# An antibody Fv against a Bdellovibrionales antidote protein

We start with an antibody Fv, a pair of heavy-chain and light-chain variable domains, sitting across a mostly helical face of its target, an addiction module antidote protein from Bdellovibrionales.

The target sequence is: MEQNKATKSYREGLIDRLRVSEELQLEHLSSALEDDMPDVFLLALRDVVEARGLARFAEEADLNREHLYRILSKDGNPKLDSFFKILKALGFSLSLKKAA

The starting design is: VH: QVQLQQSDAELVKPGASVKISCKASGYTFTKYEMHWAKQKPEQGLEWIGYIDPKDGDTKYNEKFKGKATLTADKSSSTAYMQLNSLTSEDSAVYFCKRGSWDHWGQGTTLTVSS VL: DIQMTQSPASLSVSVGETVTITCRASENIHGFLAWYQQKQGKSPQLLVYAAHQLEDGVPSRFSGSGSGTQYSLKINSLQSEDFGSYYCQHSYTSPHTFGGGTRLEIK

Computed backbone of the complex, before any changes:
Amino acid sequence: MEQNKATKSYREGLIDRLRVSEELQLEHLSSALEDDMPDVFLLALRDVVEARGLARFAEEADLNREHLYRILSKDGNPKLDSFFKILKALGFSLSLKKAA
Amino acid sequence: QVQLQQSDAELVKPGASVKISCKASGYTFTKYEMHWAKQKPEQGLEWIGYIDPKDGDTKYNEKFKGKATLTADKSSSTAYMQLNSLTSEDSAVYFCKRGSWDHWGQGTTLTVSS
Amino acid sequence: DIQMTQSPASLSVSVGETVTITCRASENIHGFLAWYQQKQGKSPQLLVYAAHQLEDGVPSRFSGSGSGTQYSLKINSLQSEDFGSYYCQHSYTSPHTFGGGTRLEIK
């Protein structure tokens, strides 16, 4: 990571790109869902939430910022109502597709 | 104003138990986890665990399982940490902390001495 | 457990200098990192959360950066009130370990 000492980290660059594109936010989440690994999806969701502004977004989702952060960590297991609050605040909805 | 008021310093004998309290005010108690940390002089900070006051769910650092027991009383907005089978290694300042990051209690000094 | 290796352990510097404190995690912690300042005899106070988010009321001379396993706290133009101890802590998975701390002394 020596090339990032004087410049933004990869993740900081990712967050900047997500901030300006809802399309990229959706793509980021959708890609994470394809792995069938909940913690990968939660990390992707954390990236999108951070891009929206963690403290402001938590308020919009009717969650405190520390709770929101905690449920998106590796040990996180958001309750279904918290998950739907996050999606509603993002302006996203779920649909089901038949598995292959 | 968020405030976490911890119980007074304790001087206890080896083998005893102690229960440290952390009374919360200035926010909705059940909306934040209550975390606990141990600090010995010259040895830094150790995370003990947390309790979610909403449902009583806990997570412990394995090092402290059996040593520490975390509880919360919603009606009094107070979190508790009980430390059992005390030894001199348990002498430290103990902090409660709201959530992962912010507001800390003032600390409770525990001295275990014969 | 994820180990947090914090360096330097202590540092003696003059007012006006720029200081960098680092924390290395033994595993990827995905930006789940906070920095605290602790003055002698006081409780820690949050400086930075989520690796780079400055807490409200913290002077802008403080900044956090890093990703993966490598994180830094930078203090530009050090002030006399900045002396004390600094700690990182990850909150990615249990246990939420702290770094060993950095004692910052003003010459």

Residues are numbered sequentially along each chain, not by an antibody scheme. All structures and outcomes here are computed rather than measured, with each effect judged by comparing predicted interfaces.

In the middle, heavy-chain Trp101 of CDR-H3 lies against the target's Arg65, Glu66 and Tyr69. Light-chain CDR-L1 covers target Arg46 and Tyr69, while CDR-L3 reaches target Lys74 and Asp75. Heavy-chain Glu33 forms a salt bridge with target Arg70, and light-chain Glu55 does the same with target Arg65.

## The rim and the target's arginines

Let's begin in CDR-H2. With heavy-chain Asp55Val, the binder's predicted hold on the target loosens. The aspartate only grazes target Lys79, and the valine variant cannot be placed with confidence. Perhaps a negative charge is useful near that lysine, but so faint a contact explains little. We keep the aspartate.

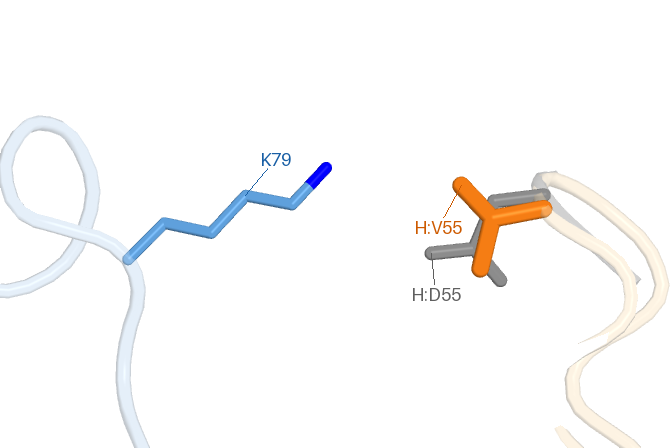
Heavy-chain Asp55Val near target Lys79, with the old side chain in gray, the new one in orange and target residues in blue. Here and below, any dashes link polar atoms that lie close in one sampled model; only those that persist from model to model count as bonds in the text.

Following light-chain Glu55Trp, in CDR-L2, the complex shows about the same predicted binding. The salt bridge to target Arg65 gives way to a glancing contact, and a few interactions disappear elsewhere, including light-chain Tyr49's packing against target Leu54. The contacts don't tell us why these losses cost so little. With nothing gained, the glutamate stays.

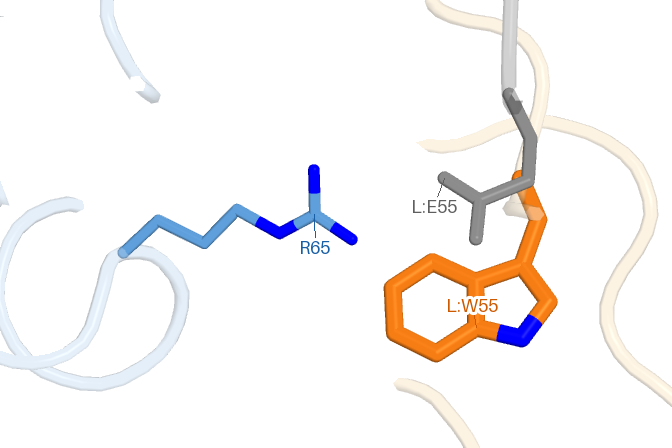
Light-chain Glu55Trp beside target Arg65.

The light-chain Gly31Glu variant, in CDR-L1, is predicted to associate more readily than the best design so far. Glycine offers only backbone hydrogen bonds to target Arg46 and Tyr69. Glutamate forms a salt bridge with that arginine and rests against the tyrosine, so charge pairing is a plausible source of the gain.

Notice that the pose shifts too. Heavy-chain Lys31 picks up a salt bridge with target Asp62, while heavy-chain Glu33 loses its bridge to target Arg70. The benefit may belong to this whole rearrangement. We carry the swap forward.

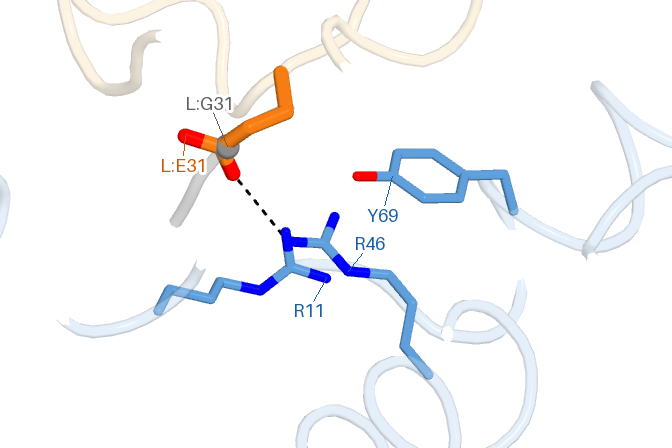
Light-chain Gly31Glu with target Arg11, Arg46 and Tyr69.

With light-chain Tyr49Lys, the modelled hold loosens sharply. This is a framework position, yet its tyrosine lies against target Leu54 and Arg65. The lysine variant gives no reliable pose, so we can only infer the cause: it removes a broad packing surface and would bring a positive charge close to an arginine. We keep the tyrosine.

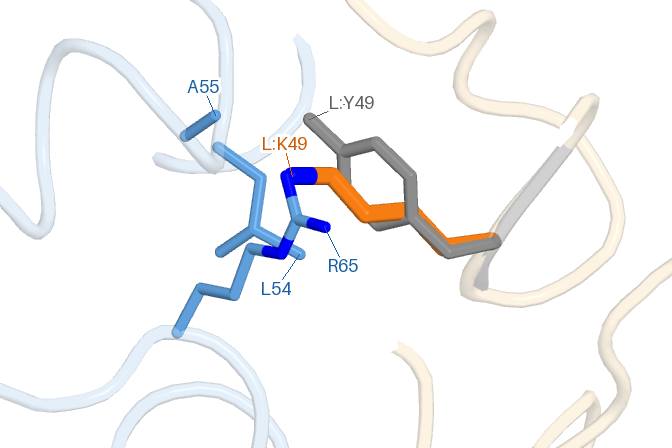
Light-chain Tyr49Lys, laid onto the earlier design's pose, with target Leu54, Ala55 and Arg65.

## CDR-H3 and the target's Glu66

Following heavy-chain Ser100Tyr together with light-chain Glu55Leu, the complex shows greatly impaired predicted binding. Beforehand, the serine hydrogen-bonds to target Glu66 through both backbone and side chain, and the glutamate pairs with target Arg65. Afterwards, no dependable pose emerges. A large ring may crowd CDR-H3, and leucine cannot pair with a charge, but this trial can't divide the blame. Neither swap is kept.

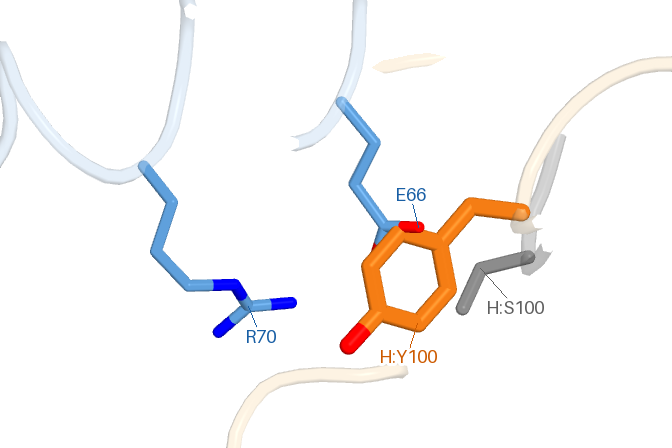
Heavy-chain Ser100Tyr, laid onto the earlier design's pose, with target Glu66 and Arg70.

The heavy-chain Asp102Asn variant is expected to associate less readily than the best design so far. In the current pose, the aspartate only brushes target Arg65. The asparagine makes a backbone hydrogen bond to target Glu66, but the binder moves, and light-chain Glu31 loses its bridge to target Arg46. Light-chain His52 also comes away from target Glu12. Those distant losses may outweigh the local gain, and we stay with aspartate.

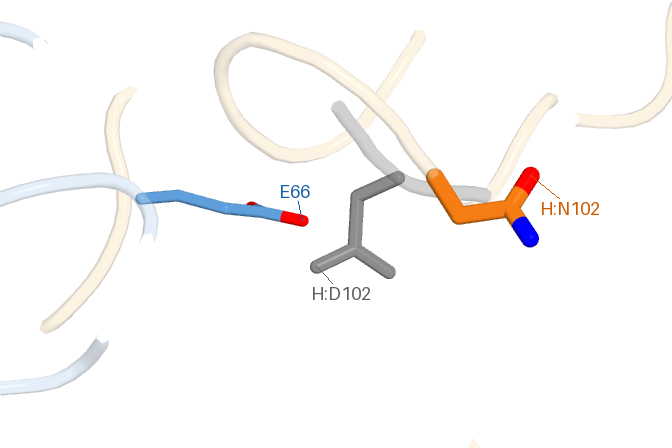
Heavy-chain Asp102Asn near target Glu66, with the old binder laid onto the new pose.

With heavy-chain Ser100Arg and light-chain Phe32Asn together, the predicted hold becomes far weaker. The serine had its hydrogen bonds to target Glu66, and the phenylalanine covered target Tyr69, Arg70 and Ser73. The variant has no trustworthy pose. You might expect arginine to suit a nearby glutamate, but it needs room, and asparagine gives up a large nonpolar surface. Either could be responsible, and we drop both.

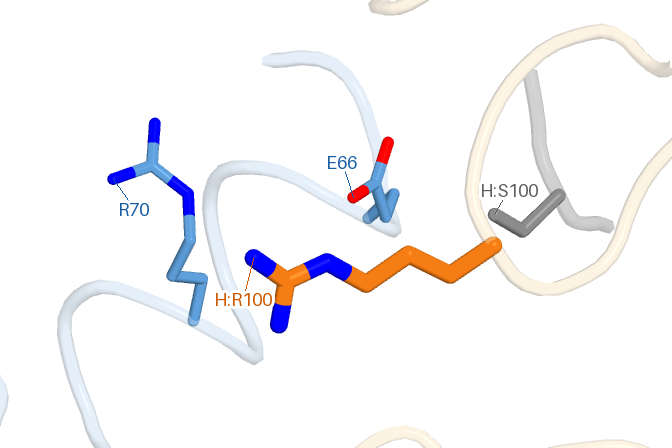
Heavy-chain Ser100Arg with target Glu66 and Arg70.

Following heavy-chain Ser100Thr on its own, the complex shows impaired binding in the prediction. Threonine adds just a methyl group, yet the serine's bonding to target Glu66 gives way to a hydrogen bond to that residue's backbone, and the pose shifts. Heavy-chain Glu33 regains its bridge to target Arg70, while light-chain Glu31 loses the one to target Arg46. Space at this position seems tight, and the swap is set aside.

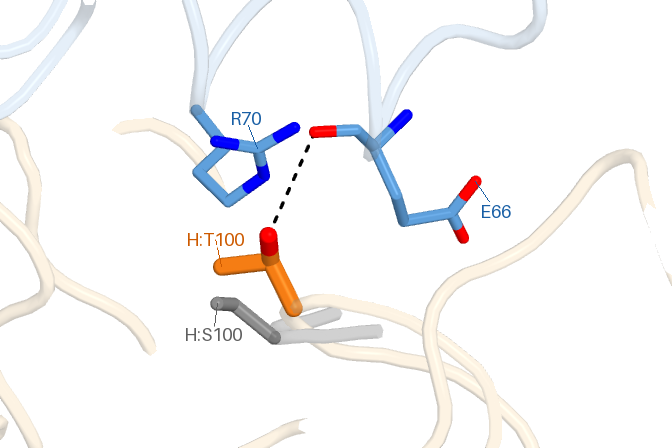
Heavy-chain Ser100Thr near target Glu66 and Arg70, with the old binder laid onto the new pose.

## The light-chain face and the flanking loops

The variant combining light-chain Phe32Met and Gln53Asn is predicted to associate more readily than the best design so far. Methionine covers the same target residues as phenylalanine: Tyr69, Arg70 and Ser73. In CDR-L2, asparagine keeps the hydrogen bond to target Glu50 but lacks glutamine's packing against that residue and target Leu54. Heavy-chain Ser100 also loses a hydrogen bond to target Glu66.

These contacts don't explain the gain. A flexible methionine might fit the surface more comfortably, but neither swap is tested alone, so both go forward with the credit unassigned.

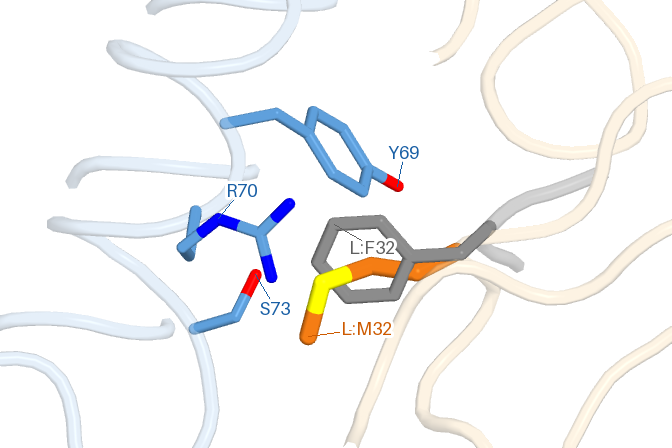
Light-chain Phe32Met with target Tyr69, Arg70 and Ser73.

With heavy-chain Lys31Asp, in CDR-H1, the computed hold loosens. The lysine forms a salt bridge with target Asp62, whereas the aspartate merely skims target Asn64. Reversing the charge removes an attraction and probably introduces repulsion, so we keep the lysine.

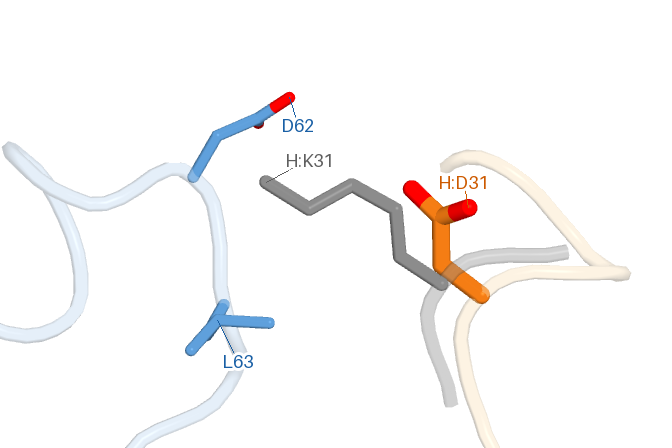
Heavy-chain Lys31Asp with target Asp62 and Leu63.

Following light-chain Tyr49Leu, predicted binding is impaired. Tyrosine spans target Leu54 and Arg65, but leucine reaches only the arginine. Taken with the lysine trial, this suggests that the ring's size and shape matter, and that being hydrophobic is not enough. Tyrosine stays.

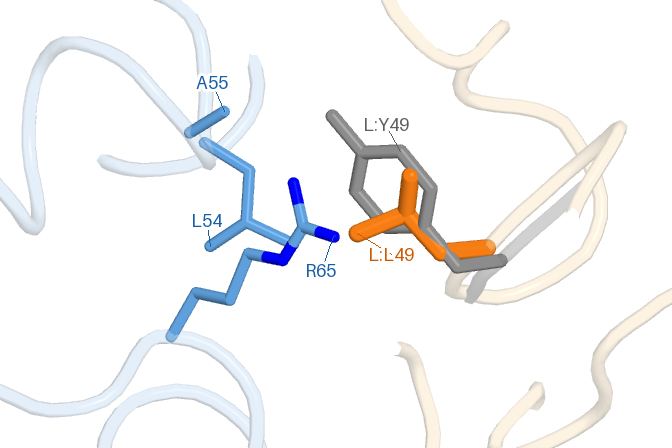
Light-chain Tyr49Leu with target Leu54, Ala55 and Arg65.

The light-chain Tyr92Arg variant, in CDR-L3, is expected to associate about as readily as the best design so far. Tyrosine lies against target Lys74 and hydrogen-bonds to target Asp75. Arginine keeps that packing, bonds to the lysine's backbone and makes a salt bridge with the aspartate. That looks richer, but an exposed salt bridge competes with water and may add little. We retain the tyrosine.

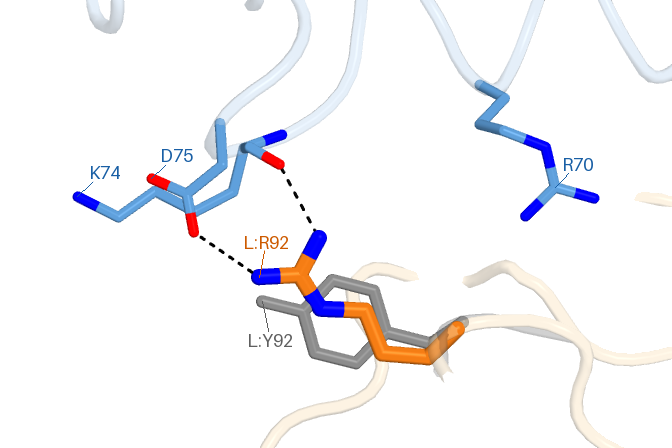
Light-chain Tyr92Arg with target Arg70, Lys74 and Asp75.

## Around the target's Arg65 and Arg46

With heavy-chain Ser100Gly, the predicted hold tightens. By now the serine simply rests against target Glu66, whereas glycine makes backbone hydrogen bonds to target Arg65 and Glu66. Next door, heavy-chain Trp101 trades a backbone bond to that arginine for a hydrogen bond to the glutamate, and heavy-chain Asp102 settles against the arginine.

Removing the side chain probably lets the loop's backbone approach more closely. That reading also fits the setbacks with threonine and, less directly, the paired swaps containing tyrosine or arginine. Glycine goes forward.

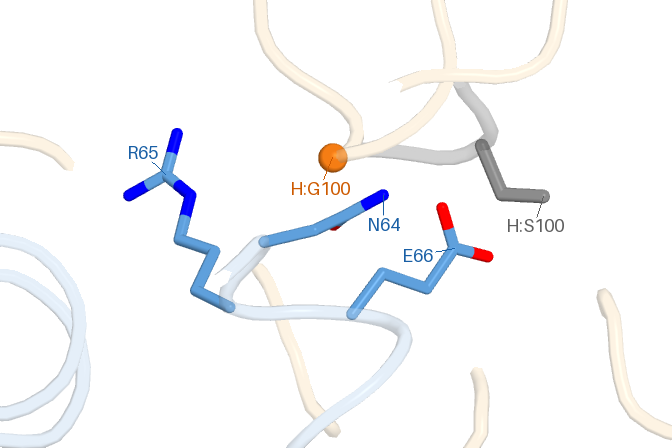
Heavy-chain Ser100Gly near target Asn64, Arg65 and Glu66, with the old binder laid onto the new pose.

Following light-chain Glu55Ile, the complex shows much poorer predicted binding. The salt bridge to target Arg65 dwindles to a faint touch, and heavy-chain Lys31 loses a hydrogen bond to the backbone of target Asp62. Remember, though, that tryptophan gives up the same bridge in the starting design with little effect. The bridge may matter more in the present pose, or tryptophan may compensate in a way isoleucine cannot. We keep glutamate.

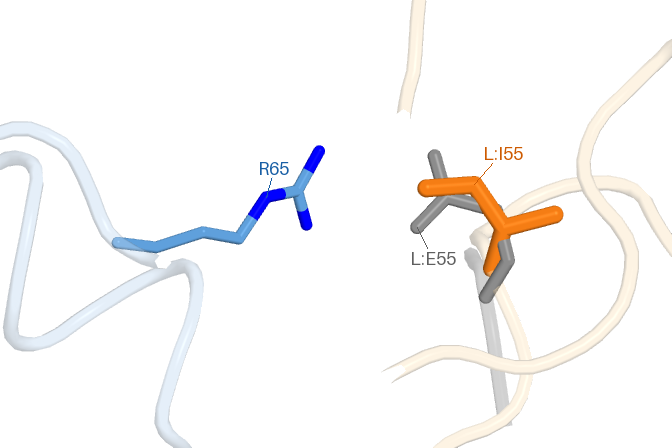
Light-chain Glu55Ile beside target Arg65.

The light-chain His30Tyr variant, in CDR-L1, is predicted to associate about as readily as the best design so far. Both residues make a backbone hydrogen bond to target Arg46 and lean against target Lys74. Either ring appears able to do this job, and histidine remains.

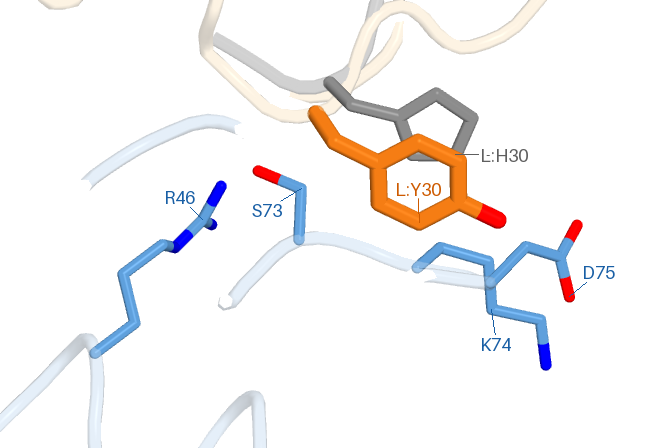
Light-chain His30Tyr with target Arg46, Ser73, Lys74 and Asp75.

## The whole interface

The best design overall carries heavy-chain Ser100Gly with light-chain Gly31Glu, Phe32Met and Gln53Asn. It is predicted to bind far better than the starting design, although confidence in its modelled interface is only moderate.

Its sequence is: VH: QVQLQQSDAELVKPGASVKISCKASGYTFTKYEMHWAKQKPEQGLEWIGYIDPKDGDTKYNEKFKGKATLTADKSSSTAYMQLNSLTSEDSAVYFCKRGGWDHWGQGTTLTVSS VL: DIQMTQSPASLSVSVGETVTITCRASENIHEMLAWYQQKQGKSPQLLVYAAHNLEDGVPSRFSGSGSGTQYSLKINSLQSEDFGSYYCQHSYTSPHTFGGGTRLEIK

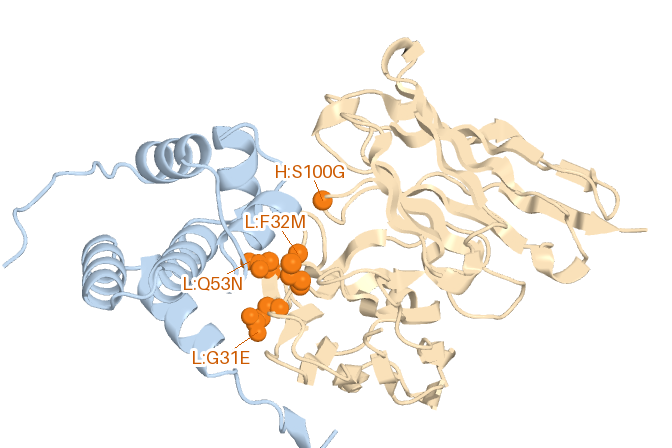
The final complex, with the target in pale blue, the binder in pale orange and the side chains that differ from the start as orange spheres.

So what does this target want? The predictions favor close packing around its Arg65, Glu66 and Tyr69. Heavy-chain Trp101, never swapped here, lies across that patch, and the neighboring position 100 does best as glycine. Light-chain position 49 does best with tyrosine, spanning target Leu54 and Arg65. Methionine at light-chain 32 covers target Tyr69 and Arg70, and is favored as a pair with asparagine at light-chain 53, which bonds to target Glu50.

Around that core, the predictions favor complementary charges: glutamate at light-chain 31 for target Arg46, lysine at heavy-chain 31 for target Asp62, and acidic side chains at light-chain 55 and heavy-chain 102 for target Arg65. Aspartate also beats valine at heavy-chain 55, for less clear reasons. Light-chain positions 30 and 92 tolerate the alternatives tried.

The things to avoid, by these predictions, are bulk at heavy-chain 100, loss of the ring at light-chain 49, an acid facing target Asp62, isoleucine at light-chain 55, and swaps that tip the binder away from its salt bridge with target Arg46.